# Shaping a nanobody against an ABM domain

A tryptophan sits on a strand at the binding site of our target, an ABM domain-containing protein from the Terrabacteria group. Nearby helices carry aromatic, acidic and basic side chains. The binder is a nanobody, with binding loops CDR1, CDR2 and CDR3. Every structure and binding effect here is inferred by computation, not observed.

Target sequence: MYGTVARIRPKPGQEKAIVALQEEWSKTRKPKAKGAIAGYLYKLDKKPDEMVLVAVFQDKKTYMANADDPEQDRWYRRFRALLQADPVWEDGEVIAGG

Starting nanobody: EVQLVESGGGLVQAGGSLRLSCAASGSISDFRLQRWYRQAPGKQRELVASIRILGTTEYVDSVKGRFTISRDNAENTLYLQMNSLKPEDTAVYYCWDKLLRGDGPEYWGQGTQVTVSS

Modelled complex:
């Protein structure tokens, strides 16, 4: 399994819009995103202006294929428009889990 | 910040071959779309070839079967192999890079001249 832990900073007042975009991704993109396993959006207790996006795919190939998809780029552009700055992506292999 | 520098252009007779290179430096990412464009005198810049994150390629019809886009990610270098060159391929060739995971910045090289004589 392979994926990312990404730190993001939403624009003020855009929390609902970001949650809606993540829910839209889960309902409409995930069934078409080959190898997509899980996606989570965390609201951080001690950093209320930050969130963490977690995405897990079957392997690096399927993770990269999602990034390569024009429909994913279109979704990402809408998502990026709600952020103060670029996400800080931490991509990696899942080496343990439950 | 990405900087792109093209090389390998020159004068060649029709039917000949050239290989263009585009060296990338700076903040390079695997999450990028890369292309070659060309601009002939008095014409608009046009797409020639593109290569996606996973290596899928696309070509304009006029170069299909004659041109091959490729890259070496270890050297951060994009290539255009141009075979069976025609006078209508005469143009300044530009490489182009777009980063996909940020705010989508685009970067252009300065161009390399290709001249095909009959």
């Amino acid at each position: 399994m392979y994926g990312t832990v990404a730190r993001i900073r939403p624009k003020p007042g855009q929390e609902k819009a970001i949650v809606a975009l993540q829910e839209e991704w889960s309902k409409t993109r995930k069934p078409k995103a080959k190898g997509a396993i899980a996606g989570y959006l965390y609201k951080l207790d001690k950093k209320p202006d930050e969130m963490v996006l977690v995405a897990v795919f079957q392997d690096k190939k399927t993770y990269m294929a999602n990034a390569d998809d024009p429909e994913q780029d279109r979704w990402y552009r809408r998502f990026r428009a709600l952020l103060q700055a670029d996400p800080v992506w931490e991509d990696g292999e899942v080496i343990a889990g439950g | 910040e990405v900087q792109l520098v093209e090389s390998g252009g020159g004068l060649v007779q029709a039917g000949g071959s050239l290989r263009l290179s585009c060296a990338a430096s700076g903040s390079i990412s695997d999450f990028r779309l890369q292309r070659w464009y060309r601009q002939a005198p008095g014409k608009q810049r046009e797409l020639v070839a593109s290569i996606r994150i996973l290596g899928t390629t696309e070509y304009v019809d006029s170069v299909k079967g004659r041109f091959t886009i490729s890259r070496d990610n270890a050297e951060n270098t994009l290539y255009l192999q141009m075979n069976s060159l025609k006078p209508e391929d005469t143009a300044v060739y530009y490489c182009w890079d777009k980063l996909l995971r940020g705010d989508g910045p685009e970067y252009w090289g300065q161009g390399t001249q290709v001249t095909v004589s009959s």

Numbering is sequential along each chain rather than following an antibody scheme. At the start, the binder's F31 in CDR1 rests against target Y63, M64 and A67, while CDR2 residues 52 to 54 gather around target D68. CDR3 residues 100 to 103 form backbone hydrogen bonds along the site, and R101 reaches the target's tryptophan, W89, and its neighbour D91.

Each step makes changes to the running best, initially the starting nanobody, and is compared with it.

## Step 1

Is I53V/D103S predicted to gain affinity? No, it reduces it. The smaller V53 trades contact with target A67 for M64. S103 replaces an acid close to target D86 with a hydrogen-bonding side chain, but loses its backbone bond to target R77. The binder's R52 also leaves target P70. These mixed contacts single out no cause, and the starting design stays.

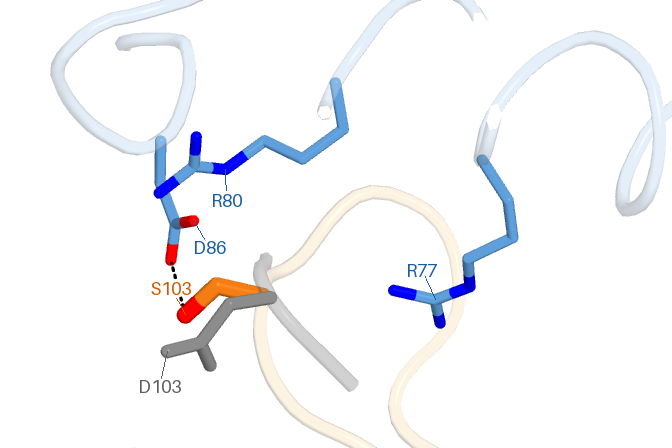
D103S near target R77, R80 and D86, with the old side chain gray, the new one orange and target residues blue. In every panel, a dashed line is a polar contact in that particular model; the text goes by what most predictions agree on, which may be fewer bonds.

## Step 2

Does K98Y/D103S/P105R gain or lose predicted affinity? It gains. K98 had no stable contact, whereas Y98 lies against target D73 and hydrogen-bonds to it. S103 removes the like charge beside target D86, this time keeping backbone bonds to both R77 and D86. R105 makes no lasting contact, while the binder's R101 adds a hydrogen bond to target Y63. The new tyrosine contact and reduced repulsion plausibly help, and all three changes enter the running best.

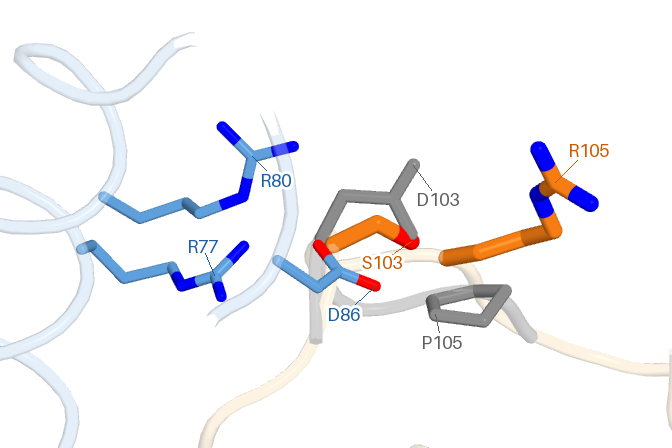
D103S and P105R, shown with target R77, R80 and D86.

## Step 3

Would Y98R/L100R strengthen the modelled grip? No, it weakens it. Both arginines form salt bridges with target D73, but R98 also comes near the positive target R77, which may offset the attraction. Elsewhere, the binder's F31 loses contact with target Y63. The running best stands.

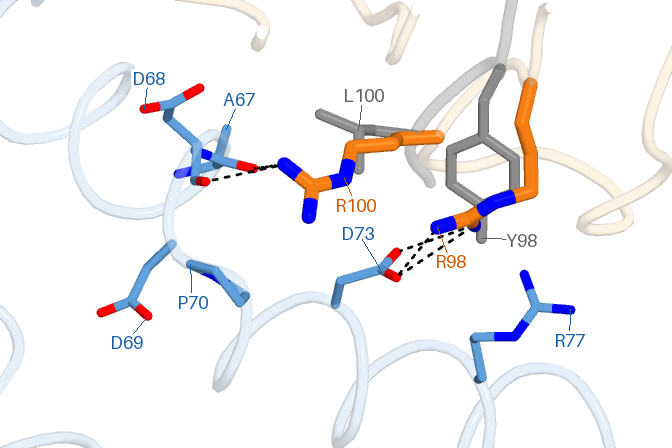
L100R and Y98R near target A67, D68, D73 and R77.

## Step 4

After L54A/Y98E/S103A, does predicted binding go down? Yes, sharply. A54 gives up leucine's contacts with target M64 and A65, E98 sets a negative charge beside target D73, and A103 loses the backbone bond to target D86. The binder shifts, pulling F31 off its patch. All three changes are dropped.

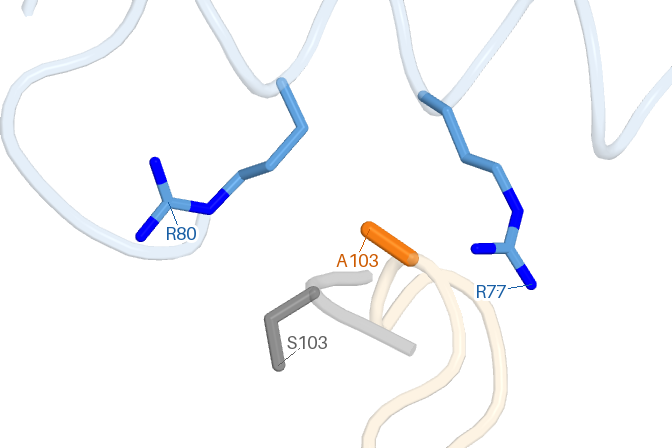
S103A near target R77 and R80, with the old binder laid onto the new pose.

## Step 5

How would you describe the computed impact of F31Y/L99P? Positive, most likely. Y31 covers the same target residues as phenylalanine, Y63, M64 and A67, and position 99 has no stable contact before or after. The contacts do not explain the gain, though proline restricts the backbone and might steady CDR3. Both changes join the running best.

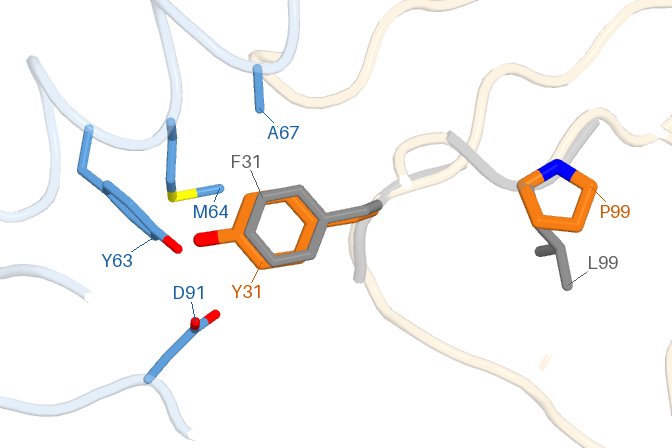
F31Y and L99P, shown with target Y63, M64, A67 and D91.

## Step 6

Is R52G/L100Y/S103R a gain-of-affinity combination in the model? No, it fares far worse, and the binder cannot be placed reliably. Glycine removes the side chain that formed a salt bridge with target D68, while bulkier residues replace L100, which touched target D73, and S103, beside target R77 and D86. Without a trustworthy structure, the cause stays open. Nothing is kept.

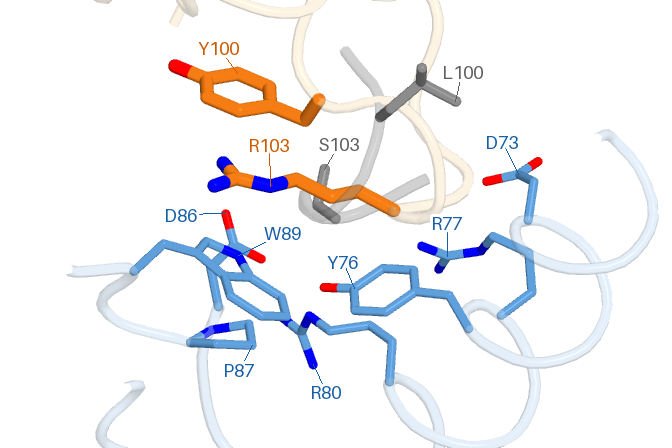
S103R and L100Y near target D73, R77 and D86, with the variant laid onto the earlier design's pose.

## Step 7

Is Y31F/Y98K expected to gain or lose affinity? It loses. F31 keeps the same target neighbours, but K98 gives up tyrosine's hydrogen bond and packing with target D73 and brings positive charge near target R77. The binder's L100 also leaves D73. The contacts point toward position 98, without isolating it, and both tyrosines stay.

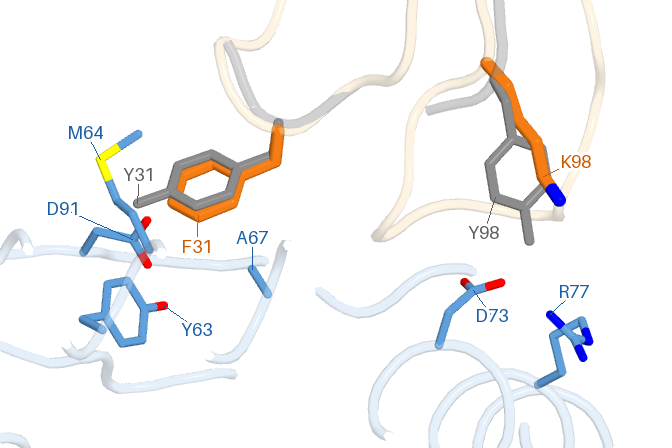
Y31F and Y98K with target Y63, M64, A67, D73 and R77.

## Step 8

Would L54I/R101Q tighten the predicted hold? No, it loosens it greatly. I54 still touches target M64, trading A65 for D68. Q101 keeps the backbone bonds to target Y76 and W89, but the shorter, neutral side chain loses the salt bridge to target D91 and the hydrogen bond to Y63. Those losses are a likely cost, and the running best is unchanged.

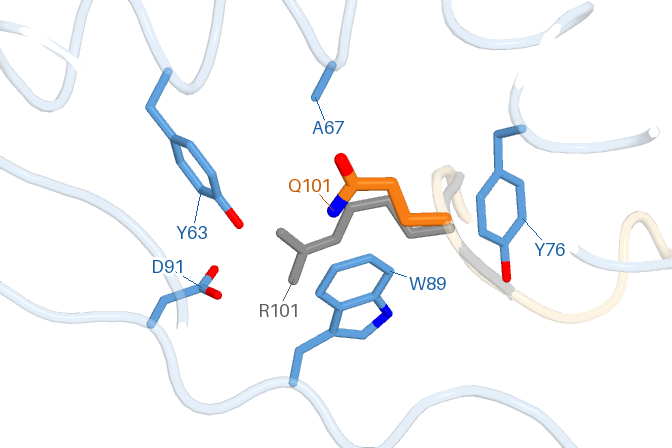
R101Q among target Y63, Y76, W89 and D91.

## Step 9

Does modelled binding fall with I53T/L100F/G102A? Yes, a long way. T53 adds a hydrogen bond to target D68 but leaves A67, and F100 extends leucine's contact with target D73 to D68. A102 loses glycine's backbone bond to target R77, hinting that even a methyl group disturbs this close approach. The variant is set aside.

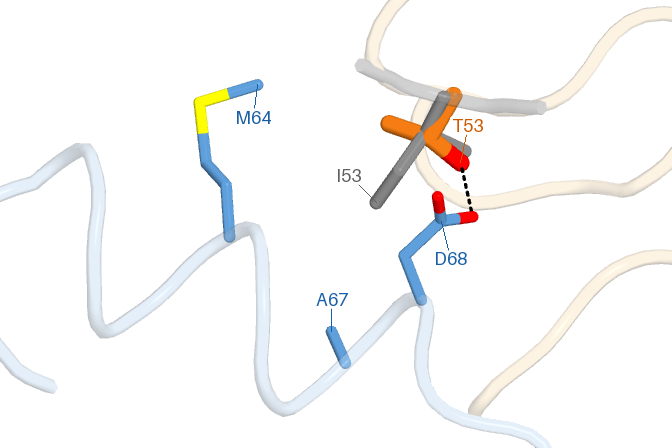
I53T beside target M64, A67 and D68.

## Step 10

What is the predicted impact of Y31H/R52Q/R101M? Strongly negative, with no dependable binding arrangement. Histidine puts a smaller, more polar ring where tyrosine covered target Y63, M64 and A67. Neutral Q52 and M101 cannot form the arginines' salt bridges to target D68 and D91. Any of these could contribute, and none is kept.

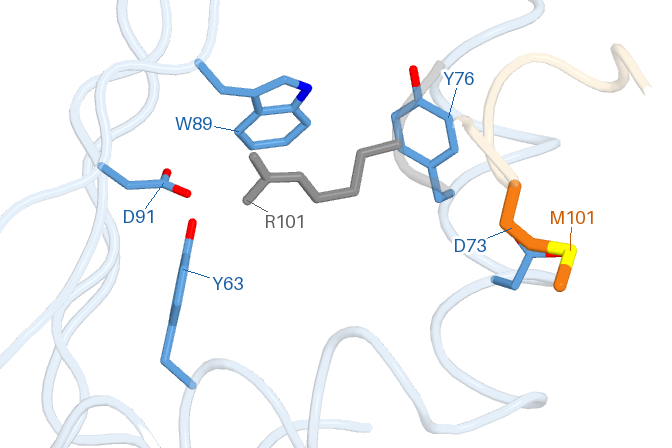
R101M near target Y63, W89 and D91, with the variant laid onto the earlier design's pose.

## Step 11

Does Y31F/Y98G/S103R raise computed affinity? No, it lowers it greatly. G98 abandons target D73, and the binder moves, with F31 trading target A67 for D91. R103 leaves target R77 and D86 and takes over R101's bonds to target Y63 and D91. Rebuilding those bonds from another position apparently does not make up for the losses, so the running best holds.

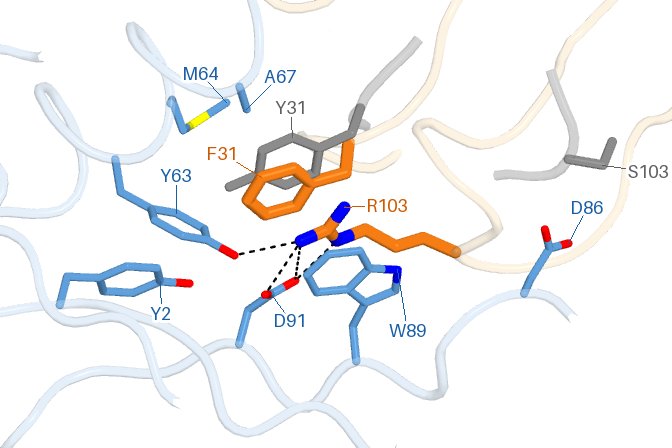
Y31F and S103R with target Y63, M64, W89 and D91.

## Step 12

Does I53P/Y98R/L100A gain or lose affinity in the prediction? It loses heavily. Proline has no backbone NH to donate, and position 53 loses its hydrogen bond to target D68 along with most of its packing. A100 only grazes target D73. R98 again pairs with D73 while approaching the like charge of target R77. These changes are discarded.

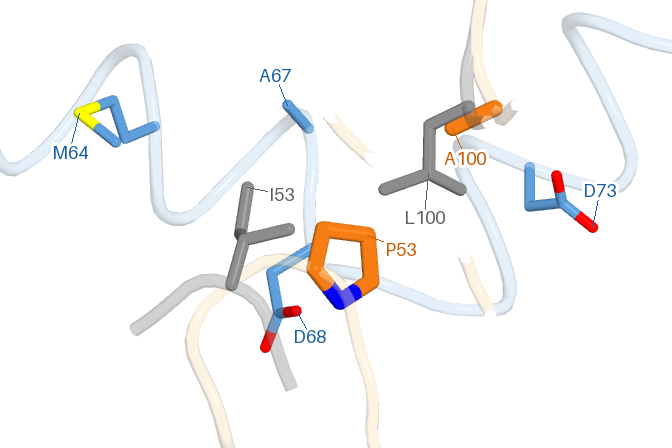
I53P and L100A near target M64, A67, D68 and D73.

## Step 13

Would L54Y/L100Q strengthen the expected grip? No, it is much weaker. Y54 exchanges target M64 and A65 for K61 and D68, while the polar Q100 merely brushes D73, where leucine sat snugly. Lost nonpolar contact may outweigh the new hydrogen bonds, including one from binder Y31 to target D91. Neither change is kept.

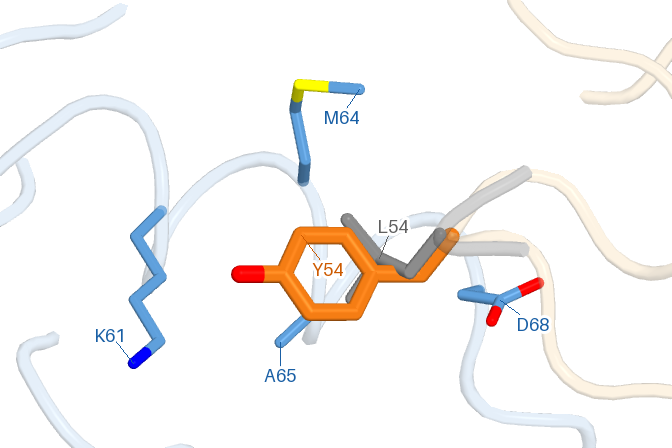
L54Y among target K61, M64, A65 and D68.

## Step 14

With L33Y/Y98E, does predicted binding drop? Yes, steeply. In CDR1, Y33 loses leucine's faint contact with target D68. E98 forms a salt bridge with target R77 but crowds the negative D73, mirroring arginine's conflict at this position. The binder's Y31 also loses target Y63 and M64. The running best remains.

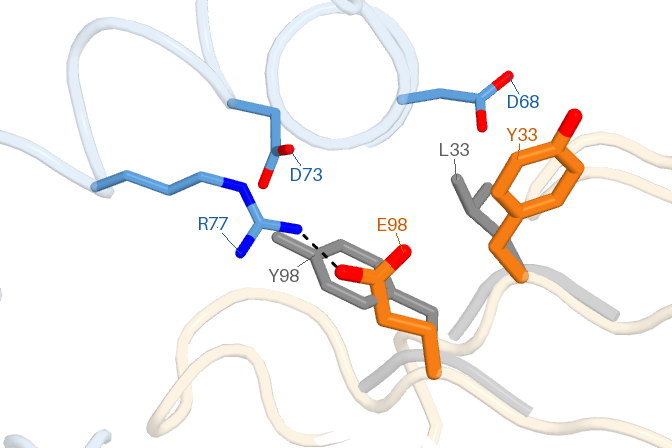
Y98E and L33Y with target D68, D73 and R77.

## Step 15

How does R52K/I53V/L54G affect modelled binding? Favorably, most likely. K52 still touches target D68 but lacks arginine's salt bridge and hydrogen bond. V53 trades target A67 for M64, and G54 swaps leucine's packing for a backbone bond to D68. In CDR3, L100 gains target A67 and R101 gains target Y76. A trimmer CDR2 may let both loops settle better.

All three changes enter the running best. I53V also appears in the losing variant of step 1, a reminder that a combination's outcome need not belong to each member.

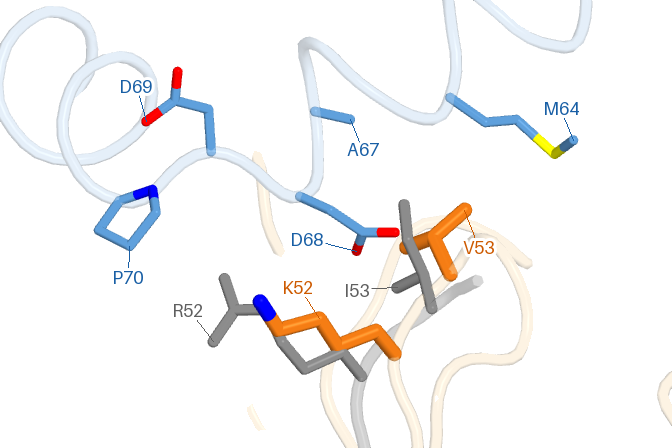
I53V and R52K near target M64, A67, D68 and P70.

## Step 16

Is Y31N/G102L/G104F predicted to improve affinity? No, it reduces it greatly. Lacking a ring, N31 leaves target M64 and only skims Y63 and A67. L102 touches target D86 but loses the backbone bond to R77. F104 turns a marginal contact into packing against target Y76, R77 and R80, yet the binder's Y98 loses target D73. The added bulk may displace CDR3, and nothing carries forward.

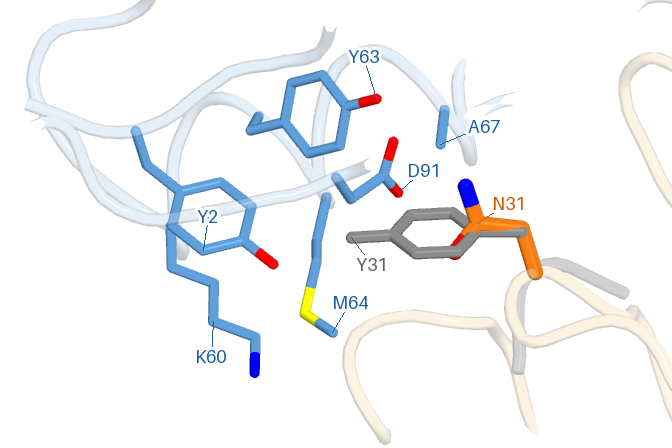
Y31N with target Y63, M64, A67 and D91.

## Step 17

Is computed affinity gained or lost with Y31F/R101K/G104L? Much is lost. F31 keeps its neighbours, and K101 retains arginine's polar bonds, though not its packing against target Y76. L104 presses against target Y76, R77 and R80, while the binder's L100 leaves D73. These modest differences do not readily explain so large a drop. The running best stays.

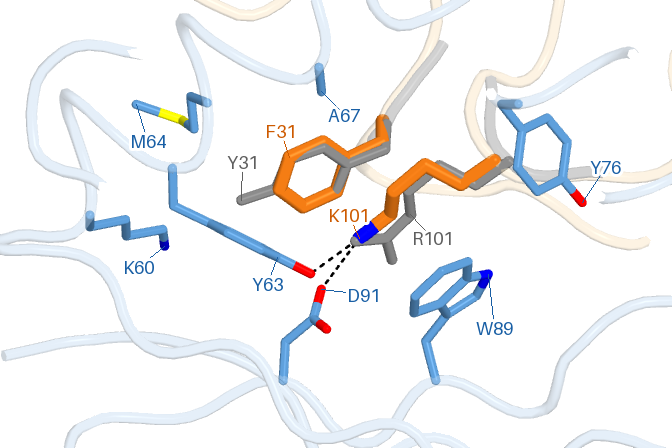
R101K and Y31F with target Y63, Y76, W89 and D91.

## Step 18

Would K52R/G102W/S103E firm up the predicted grip? No, it weakens it severely. R52 regains a hydrogen bond to the backbone of target D68. W102 touches target D86, but both it and E103 lose their backbone bonds to target R77. Alanine, leucine and tryptophan at 102 all lack that bond, suggesting that the backbone there needs glycine. The changes are dropped.

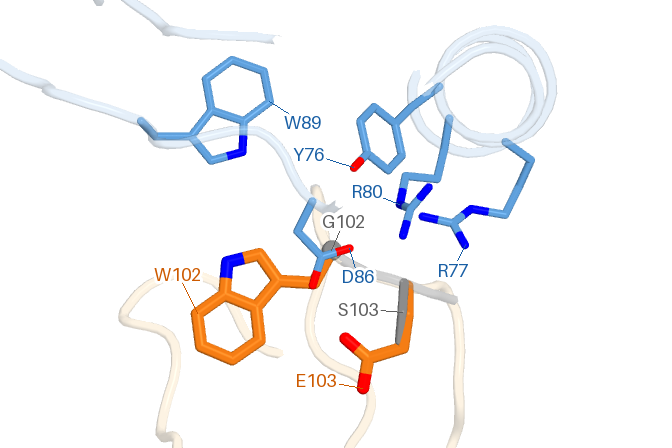
G102W and S103E near target Y76, R77, R80 and D86.

## Step 19

After V53I/S103R, is binding expected to decline? Yes, greatly. I53 keeps valine's contacts with target M64 and D68, while R103 loses serine's backbone bond to target R77. The binder's L100 and R101 also give up their packing against target A67 and Y76, respectively. Either larger side chain could be unsettling the fit, and neither is kept.

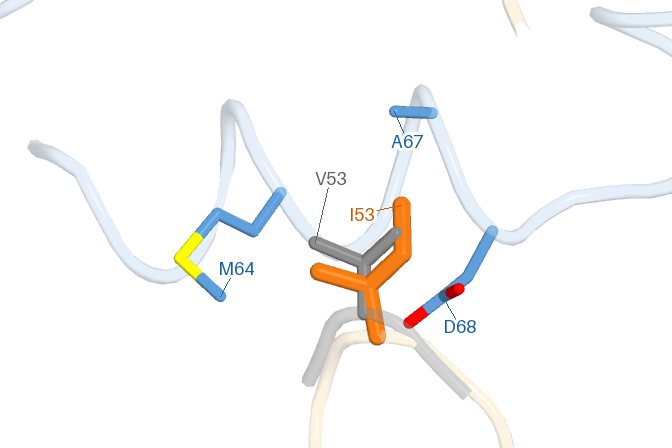
V53I beside target M64, A67 and D68.

## What this target wants

The best design overall comes from step 15 and is predicted to bind far better than the start, with a confidently modelled interface. It carries F31Y/R52K/I53V/L54G/K98Y/L99P/D103S/P105R.

Final nanobody: EVQLVESGGGLVQAGGSLRLSCAASGSISDYRLQRWYRQAPGKQRELVASIKVGGTTEYVDSVKGRFTISRDNAENTLYLQMNSLKPEDTAVYYCWDYPLRGSGREYWGQGTQVTVSS

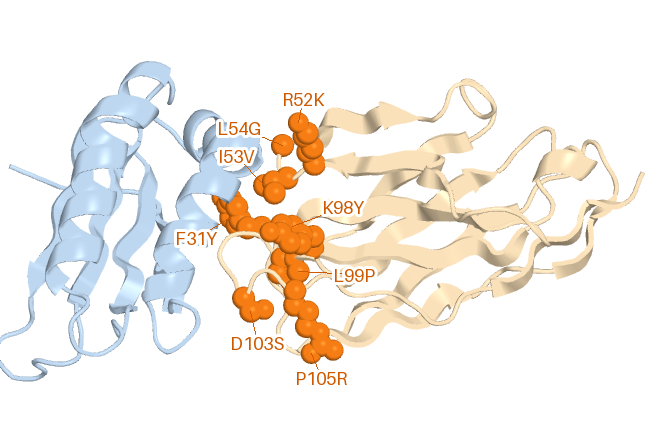
The whole final complex, with the target pale blue, the binder pale orange and side chains that differ from the start as orange spheres.

Since every step combines changes, preferences at single positions are inferences. The predictions favor an aromatic ring at binder position 31, preferably tyrosine, over target Y63, M64 and A67. In CDR2 they favor K52, V53 and G54 together, with the backbone of the last two hydrogen-bonding to target D68.

In CDR3, they favor a neutral tyrosine at 98 and a nonpolar leucine at 100 against target D73. Arginine suits 101, where it lies against target Y76 and W89, hydrogen-bonds to Y63 and pairs with D91. Small residues, G102 and S103, keep the backbone bonded to target Y76, R77 and D86. P99 and R105 come along without a stable contact or a separately demonstrated benefit.

The predictions argue against either charge at 98, where target D73 and R77 are both close, and against proline at 53, replacing R101, or enlarging positions 102 to 104. Extra salt bridges and bulk repeatedly appear in poorer designs, so judge each new contact by what it displaces.